Engineer: The target is the putative HNH nuclease YajD.

Target sequence: MLKSCSYCGGIHDRKYQCPSKPKRNKQPTYIDKFRWTRAWQKKRKHINERDKYMCQVCIRELFNTQLKYNFTDIEVHHITSIAEDWNSRLDDDNLICLCSSHHKMAEVEEIPKALLYEIVEKQEKMSNR

Starting minibinder sequence: SAEIAFLIGLIIASFPAENKKAREIGKKFEKKMNKELEGMSEKERERLFEKFDEISEKKRKKLFKKIVKIFEKQ

Predicted structure:
């Protein structure tokens, strides 16, 4: 099973011990530490409220949507990942609510980033009135 | 009603599944309620979300526990 590596930015098997990864078992990464911060928790709540706790791809019935209204397994996704751009980690225009299925599709770029940014632009417009 | 179904959905979504049973209840709810939510306009969703937003976190948690208990009895 292949996975993006947050340490080197490459793609390799999950079992592969990336040379850039610390050898410590279960040690928190800098990304893990960020996600524990009050700033992230506050932003995550803000984005959930902006996106009304709904997957923004499902509500538009795109990319193999099974149910328009998906209330379970909602995650806040970084369109440009924390590893790719640390400075945008708290930017409203880089964050979107997705269900687990569409979150995975976004991670492998099956859902283009440009589409996700376009959706966020619409959501920002609606939440501000 | 569609309004009640949507508000229940928001309560479920605001408390990520802490255990497998709660997640399974949420999945069953989604499947059953999507038909009832059909035809709900974006404006109606916005109005209902404003109503949901007025509900305190403490009350949302109390409602969530009631919802889980009701669905456990099916």
């Amino acid at each position: 099973m292949l996975k993006s590596c947050s340490y080197c930015g490459g793609i390799h098997d999950r079992k592969y011990q990336c040379p850039s990864k610390p050898k410590r078992n279960k040690q928190p990464t800098y990304i893990d530490k960020f996600r524990w911060t009050r700033a992230w928790q506050k932003k995550r709540k803000h984005i959930n409220e902006r996106d009304k706790y709904m997957c923004q791809v499902c509500i538009r019935e795109l990319f193999n949507t099974q149910l328009k209204y998906n209330f379970t397994d909602i995650e806040v996704h970084h369109i440009t990942s924390i590893a790719e751009d640390w400075n945008s980690r708290l930017d409203d225009d880089n964050l979107i609510c997705l269900c687990s299925s569409h979150h995975k599709m976004a991670e492998v770029e099956e859902i283009p980033k440009a589409l996700l940014y376009e959706i966020v632009e619409k959501q920002e417009k609606m939440s501000n009135r | 009603s569609a309004e009640i179904a949507f508000l229940i959905g928001l309560i479920i979504a605001s408390f990520p599944a802490e255990n497998k049973k709660a997640r399974e209840i949420g999945k069953k709810f989604e499947k059953k309620m999507n038909k009832e939510l059909e035809g709900m306009s974006e404006k109606e969703r916005e109005r209902l979300f404003e109503k949901f937003d007025e509900i305190s976190e403490k009350k949302r948690k109390k409602l969530f526990k009631k919802i889980v208990k009701i669905f456990e009895k099916q």

Analyst: All structures and binding effects discussed here are predicted, not measured.

Engineer: What does Glu30Ala do, in the binder's second helix?

Analyst: It gives a predicted loss. Glu30 lies against the target's Asn70, Phe71 and Thr72, hydrogen bonding to the backbone of the latter two and to the Thr72 side chain. Alanine only grazes target Leu67 and has no polar side chain to make those bonds, which probably explains the loss. The starting design remains our template.

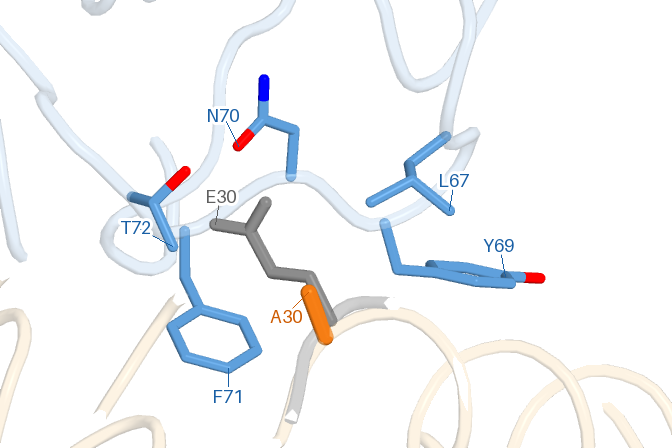
Glu30Ala is shown beside target Leu67 and Tyr69 through Thr72, with the old side chain gray, the new one orange and target residues blue. Only one of the repeated predictions is pictured each time, with dashes for its possible hydrogen bonds; the text follows the consensus of the predictions, so the two can differ.

Engineer: What about Gly9Ile + Arg45Leu, in the first and third helices?

Analyst: This mutant is much less likely to bind, by the model. Gly9 only brushes target Phe71, while Arg45 rests against target Ile59 and Tyr69 and hydrogen bonds to the tyrosine. The mutant cannot be placed reliably, so crowding from isoleucine and the loss of arginine's reach are only possible explanations.

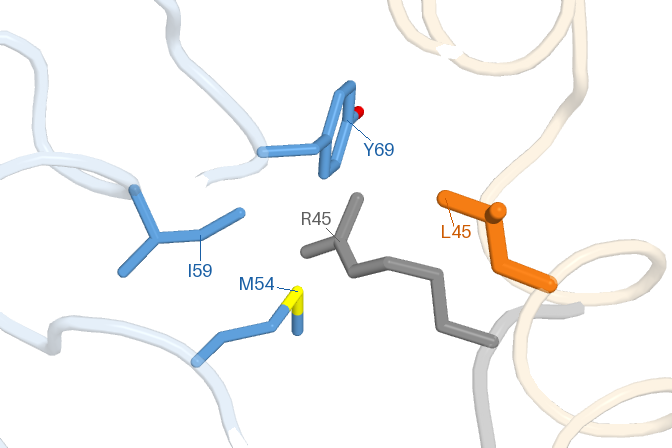
Arg45Leu is shown with target Met54, Ile59 and Tyr69.

Engineer: How does Phe29Thr fare, in the second helix?

Analyst: It brings a predicted gain and becomes the template. Threonine touches target Phe71, as the larger ring did. Binder Leu10 and Met33 now reach target Met54, and Met33 also meets target Tyr69. Meanwhile binder Phe6 leaves target Met54 and Phe71, and binder Arg23 stops packing against target Asp73. The smaller side chain may let the helices settle differently against this hydrophobic patch.

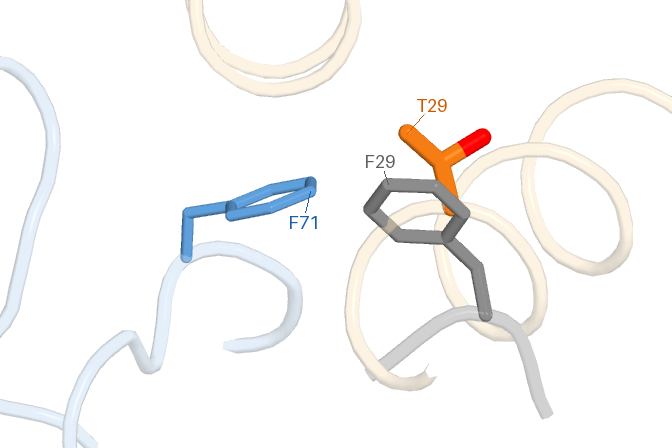
Phe29Thr is shown next to target Phe71.

Engineer: And Ala13Pro + Glu30Gln on that template?

Analyst: The predicted loss is large. Proline keeps alanine's contact with target Phe71 and adds target Tyr53, but it lacks a backbone NH and may strain the first helix. Gln30 keeps the bonds to the target backbone while losing the one to the side chain of target Thr72. This pair alone cannot tell us which matters more.

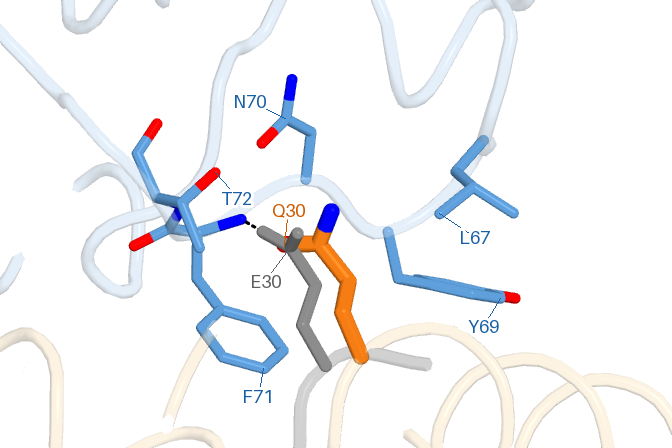
Glu30Gln is shown with target Leu67 and Tyr69 through Thr72.

Engineer: What does Glu30Gln do by itself?

Analyst: It also gives a large predicted loss, so proline isn't needed to explain the previous result. The backbone bonds to target Phe71 and Thr72 survive, but the Thr72 side-chain bond goes again. Binder Arg45 also loses its hydrogen bond to target Tyr69, and binder Asp53 its salt bridge to target Lys52. Glutamine is about the size of glutamate, which suggests that this loop prefers a carboxylate, whose oxygens both accept hydrogen bonds.

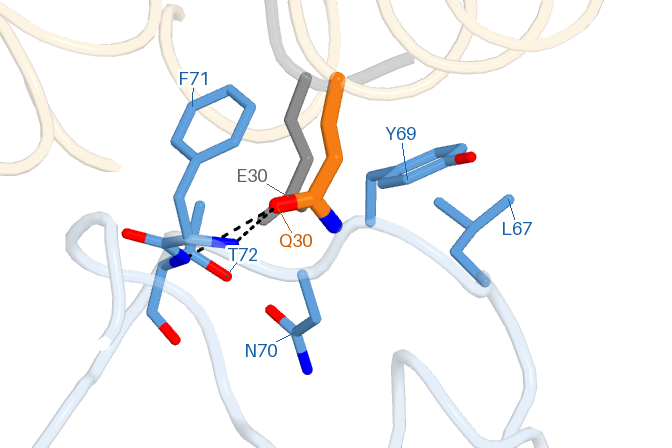
Glu30Gln appears beside target Leu67, Tyr69, Asn70, Phe71 and Thr72.

Engineer: And Glu30Ser at the same position?

Analyst: By the model, binding becomes much less likely. No dependable pose emerges, so there are no new contacts to read. Serine can hydrogen bond, but it is uncharged and presumably too short to replace glutamate's bonds to target Phe71 and Thr72.

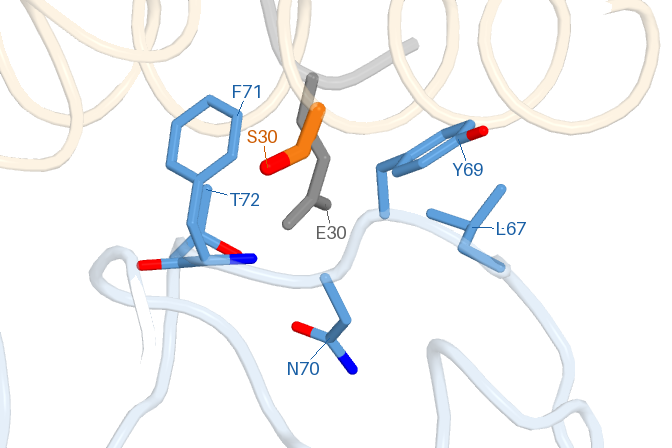
Glu30Ser is laid onto the earlier design's pose, near target Leu67 and Tyr69 through Thr72.

Engineer: What happens with Asp53Gly, in the third helix?

Analyst: There is a predicted loss. Asp53 forms a salt bridge with target Lys52, whereas glycine only skims target Lys45 and Tyr53, and the binder sits in a different pose. Losing the charge pair is a plausible cause, and glycine may also loosen the helix.

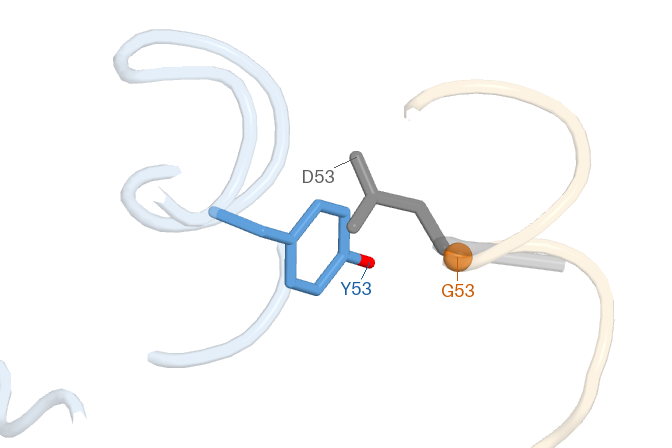
Asp53Gly is shown near target Tyr53, with the old binder laid onto the new pose.

Engineer: How about Asn34Gln + Phe49Ile, in the second and third helices?

Analyst: Together they give a large predicted loss. Gln34 preserves asparagine's packing against target Leu67 and Tyr69 and its bonds to the backbone of target Lys68 and Tyr69. Ile49 still touches target Lys52 but misses target Ile59, which the ring reached. The pose shifts, and binder Glu30 loses its backbone bond to target Phe71. The contacts cast more suspicion on Phe49Ile, without isolating it.

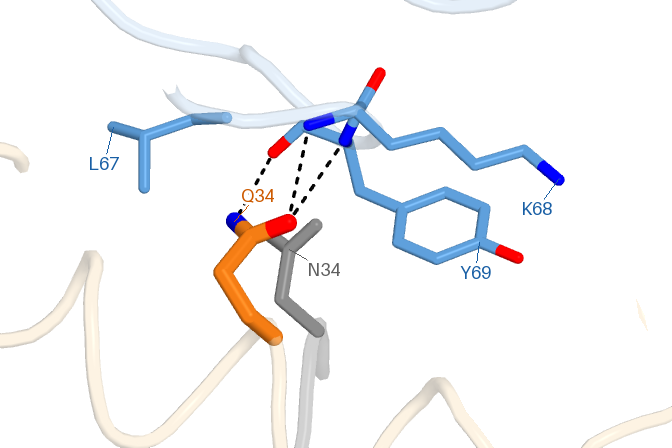
Asn34Gln is shown with target Leu67, Lys68 and Tyr69.

Engineer: What do Leu10Trp + Ala13Met do to the first helix?

Analyst: They make the design much less likely to bind, by the model. Position 10 trades target Met54 for Lys52 and Phe71, while position 13 keeps target Phe71 and adds Thr72. The binder shifts, and its Met33 also loses target Met54. Both side chains are bigger, so their new contacts may come at the cost of the overall fit.

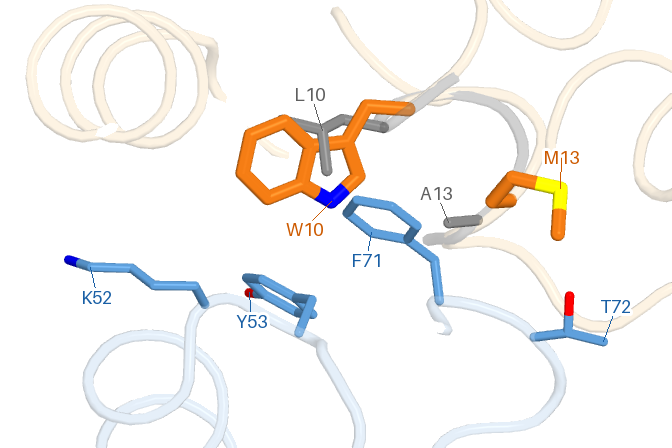
Leu10Trp + Ala13Met is shown with target Lys52, Tyr53, Phe71 and Thr72, the old binder laid onto the new pose.

Engineer: And Pro16Met, further along that helix?

Analyst: That is a large predicted gain. Proline has no consistent contact with the target, whereas methionine lies against target Phe71 and Thr72. Binder Phe6 regains target Met54 and Tyr69, although some contacts go, including the hydrogen bond from binder Arg45 to that tyrosine. A flexible hydrophobic chain probably helps cover the target's Phe71 ring, and removing proline may also ease the helix. The template now carries Pro16Met + Phe29Thr.

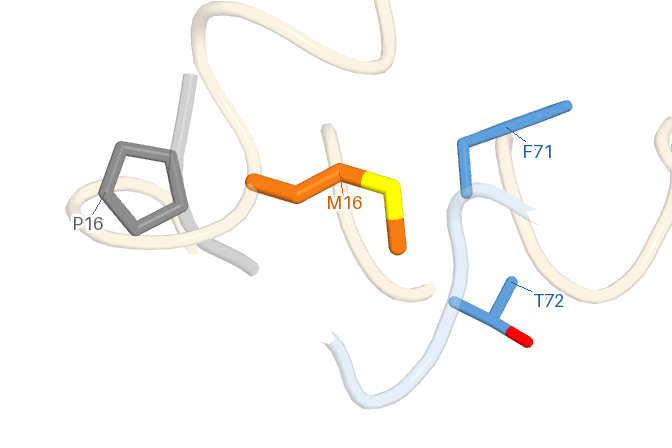
Pro16Met is shown with target Phe71 and Thr72.

Engineer: What comes of Leu37Val + Glu50Lys, in the second and third helices?

Analyst: This mutant is more likely to bind, by the model, and both mutations join the template. Valine keeps leucine's contact with target Tyr69. Lys50 gives up glutamate's salt bridge to target Arg129 and finds no lasting partner. The contacts don't explain the gain, and neither mutation can take the credit alone.

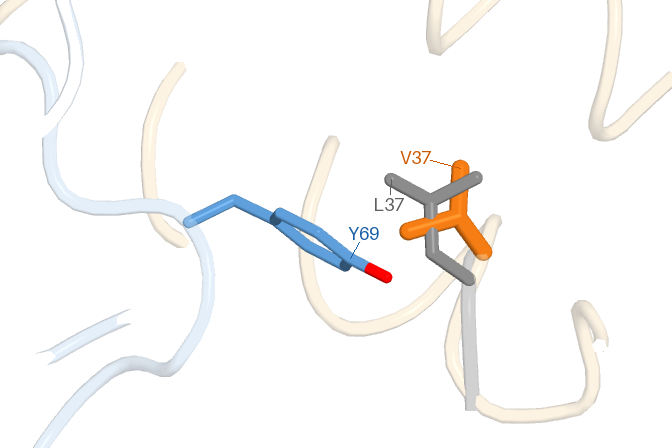
Leu37Val is shown beside target Tyr69.

Engineer: How does Phe6Tyr + Glu30Phe compare?

Analyst: It shows a large predicted loss. Phe6, in the first helix, sits against target Met54 and Tyr69, but tyrosine hardly reaches them. Phe30 touches target Phe71 while losing all of glutamate's hydrogen bonds. That fits the earlier losses at position 30, though the added hydroxyl at position 6 may contribute.

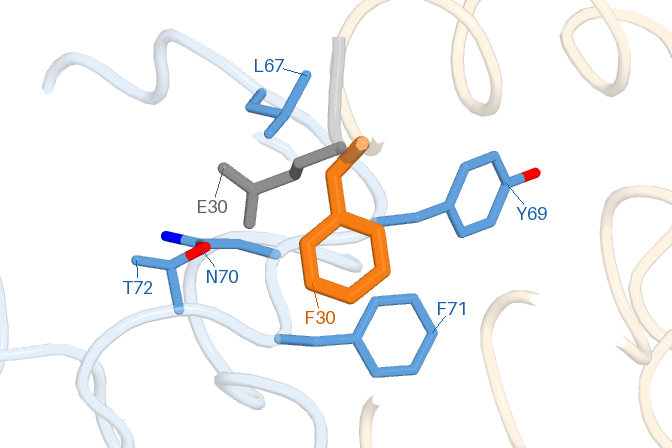
Glu30Phe is shown with target Leu67 and Tyr69 through Thr72.

Engineer: And Ala13Glu + Glu30Met?

Analyst: The model makes binding much less likely, and offers no trustworthy pose. Glu13 puts a charge where alanine met target Phe71, while Met30 removes the carboxylate that bonded to the target loop. Either mismatch could be responsible.

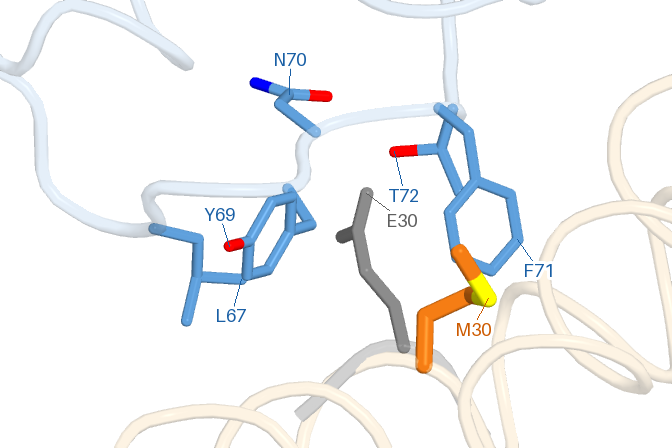
Glu30Met is laid onto the earlier design's pose, beside target Leu67 and Tyr69 through Thr72.

Engineer: What about Asn34Tyr + Arg45Val?

Analyst: A large predicted loss follows. Tyr34 still touches target Leu67 but loses the backbone bonds to target Lys68 and Tyr69. Val45 keeps target Tyr69 and falls short of Ile59. Binder Glu30 also loses its backbone bonds to target Phe71 and Thr72, so the disturbance seems to spread along the loop.

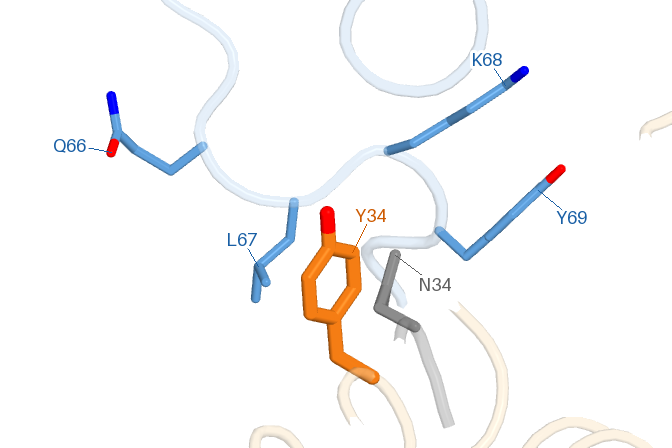
Asn34Tyr is shown with target Gln66, Leu67, Lys68 and Tyr69.

Engineer: What does Asn34Arg do alone?

Analyst: It leaves the design much less likely to bind, by the model. Asparagine's compact amide bonds to the backbone of target Lys68 and Tyr69, and with arginine the binder has no convincing placement. A long, positive side chain may fit poorly there, particularly near that lysine.

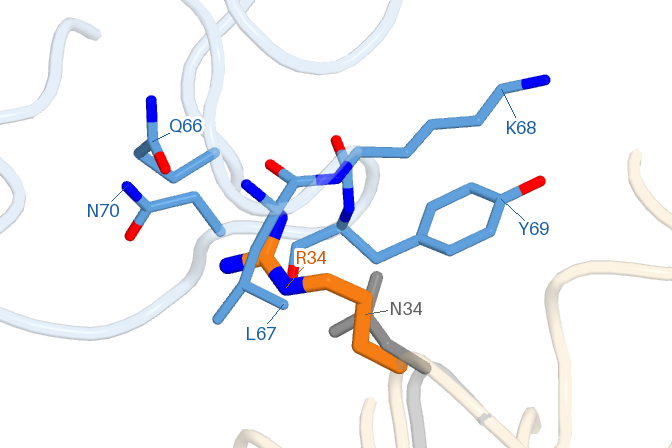
Asn34Arg is laid onto the earlier design's pose, near target Gln66 through Asn70.

Engineer: And Arg45Phe + Phe52Met, both in the third helix?

Analyst: The pair produces a large predicted loss. Phe45 keeps target Tyr69 but not Ile59, and Met52 gives up the ring's contact with target Tyr53. Binder Arg60 also loses its salt bridge to target Glu49. Thinner packing along this helix is a likely reason, but the two mutations can't be separated.

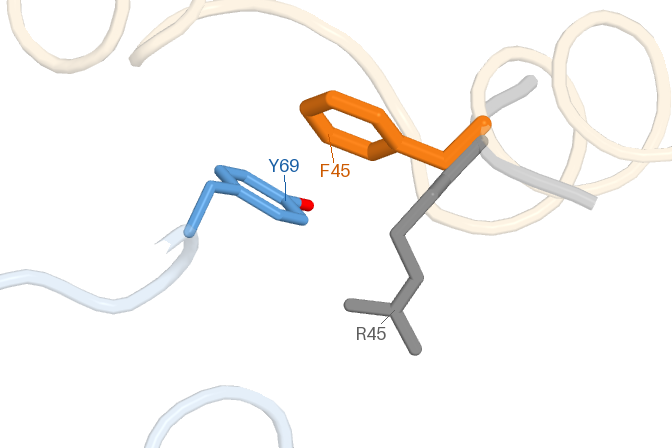
Arg45Phe is shown beside target Tyr69, with the old binder laid onto the new pose.

Engineer: How does Asp53Asn fare?

Analyst: Binding is much less likely, by the model. The salt bridge to target Lys52 disappears, and asparagine makes only glancing contact with target Glu49. Because it keeps roughly aspartate's shape, this result and the glycine mutant both point to the negative charge.

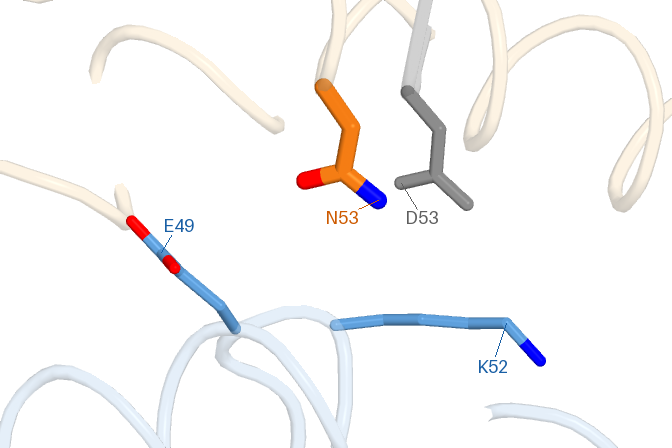
Asp53Asn is shown with target Glu49 and Lys52.

Engineer: What about Ala13Trp + Arg60Leu, in the first and fourth helices?

Analyst: They bring a large predicted loss, with no reliable pose to inspect. Tryptophan may be too bulky for alanine's place against target Phe71, and leucine cannot make arginine's salt bridge to target Glu49. Either or both could matter.

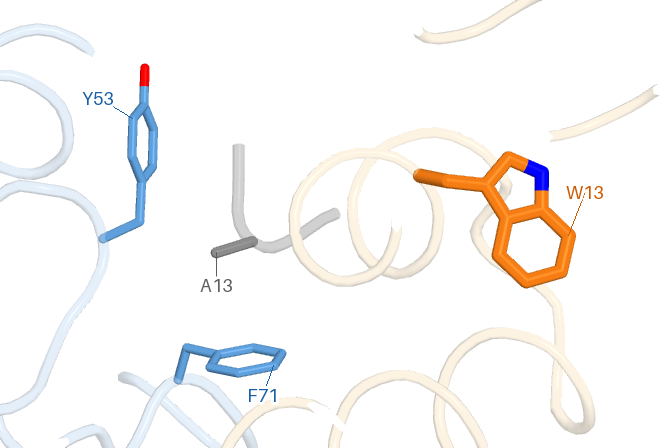
Ala13Trp is laid onto the earlier design's pose, near target Tyr53 and Phe71.

Engineer: And Asn34Gln by itself?

Analyst: Predicted binding is essentially unchanged, so the template keeps asparagine. Glutamine makes the same contacts with target Leu67 and Tyr69 and the same backbone bonds to target Lys68 and Tyr69. The amide appears to matter more than its exact reach. This also implicates Phe49Ile in the earlier pair, although the template has changed since then.

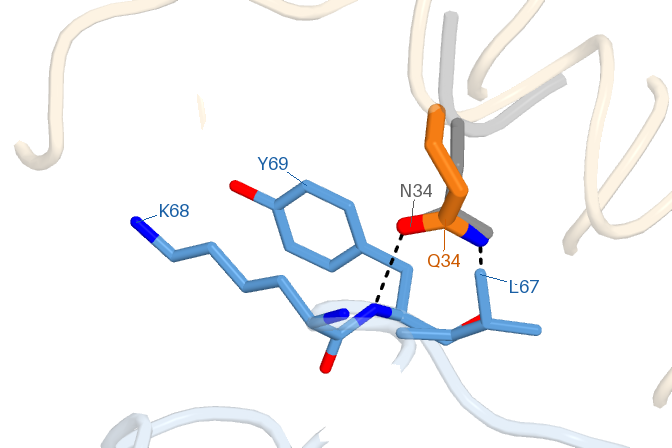
Asn34Gln appears beside target Leu67, Lys68 and Tyr69.

Engineer: Which design is best overall?

Analyst: It is the template carrying Pro16Met + Phe29Thr + Leu37Val + Glu50Lys, a large predicted gain over the start, with a confidently modelled interface.

Final sequence: SAEIAFLIGLIIASFMAENKKAREIGKKTEKKMNKEVEGMSEKERERLFKKFDEISEKKRKKLFKKIVKIFEKQ

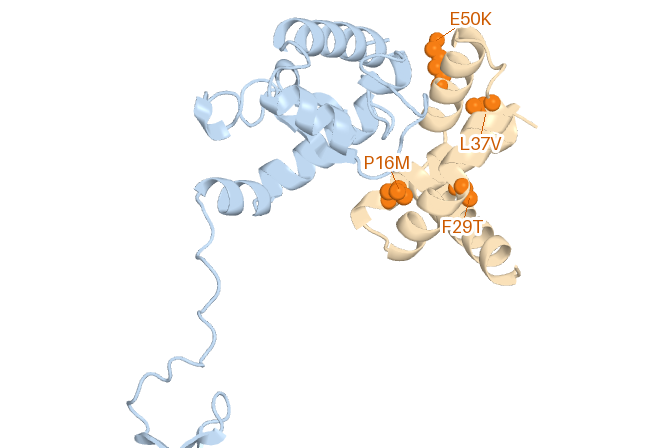
The final complex is shown with the target pale blue, the binder pale orange and the side chains that differ from the start as orange spheres.

Engineer: So what does this target want from a binder?

Analyst: The predictions favor hydrogen bonds to the target loop from Leu67 to Thr72, surrounded by hydrophobic packing. At binder position 30 they favor glutamate over every replacement tried, even glutamine. At position 34 they favor an amide, either asparagine or glutamine. Around these, methionine at 16 covers target Phe71 and Thr72, and threonine is preferred to phenylalanine at 29. Binder Phe6, Leu10, Met33 and Val37 supply packing across target Met54, Tyr69 and Phe71.

Beyond that loop, the predictions favor aspartate at binder position 53, opposite target Lys52. They also support keeping binder Arg45 against target Ile59 and Tyr69, Phe49 against target Lys52 and Ile59, Phe52 against target Tyr53, and Arg60 paired with target Glu49, though that evidence comes from double mutants. With the same caution, they favor keeping alanine at 13 and avoiding extra bulk at 9 and 10. The clearest things to avoid are removing the binder's negative charge at 30 or 53 and putting arginine at 34.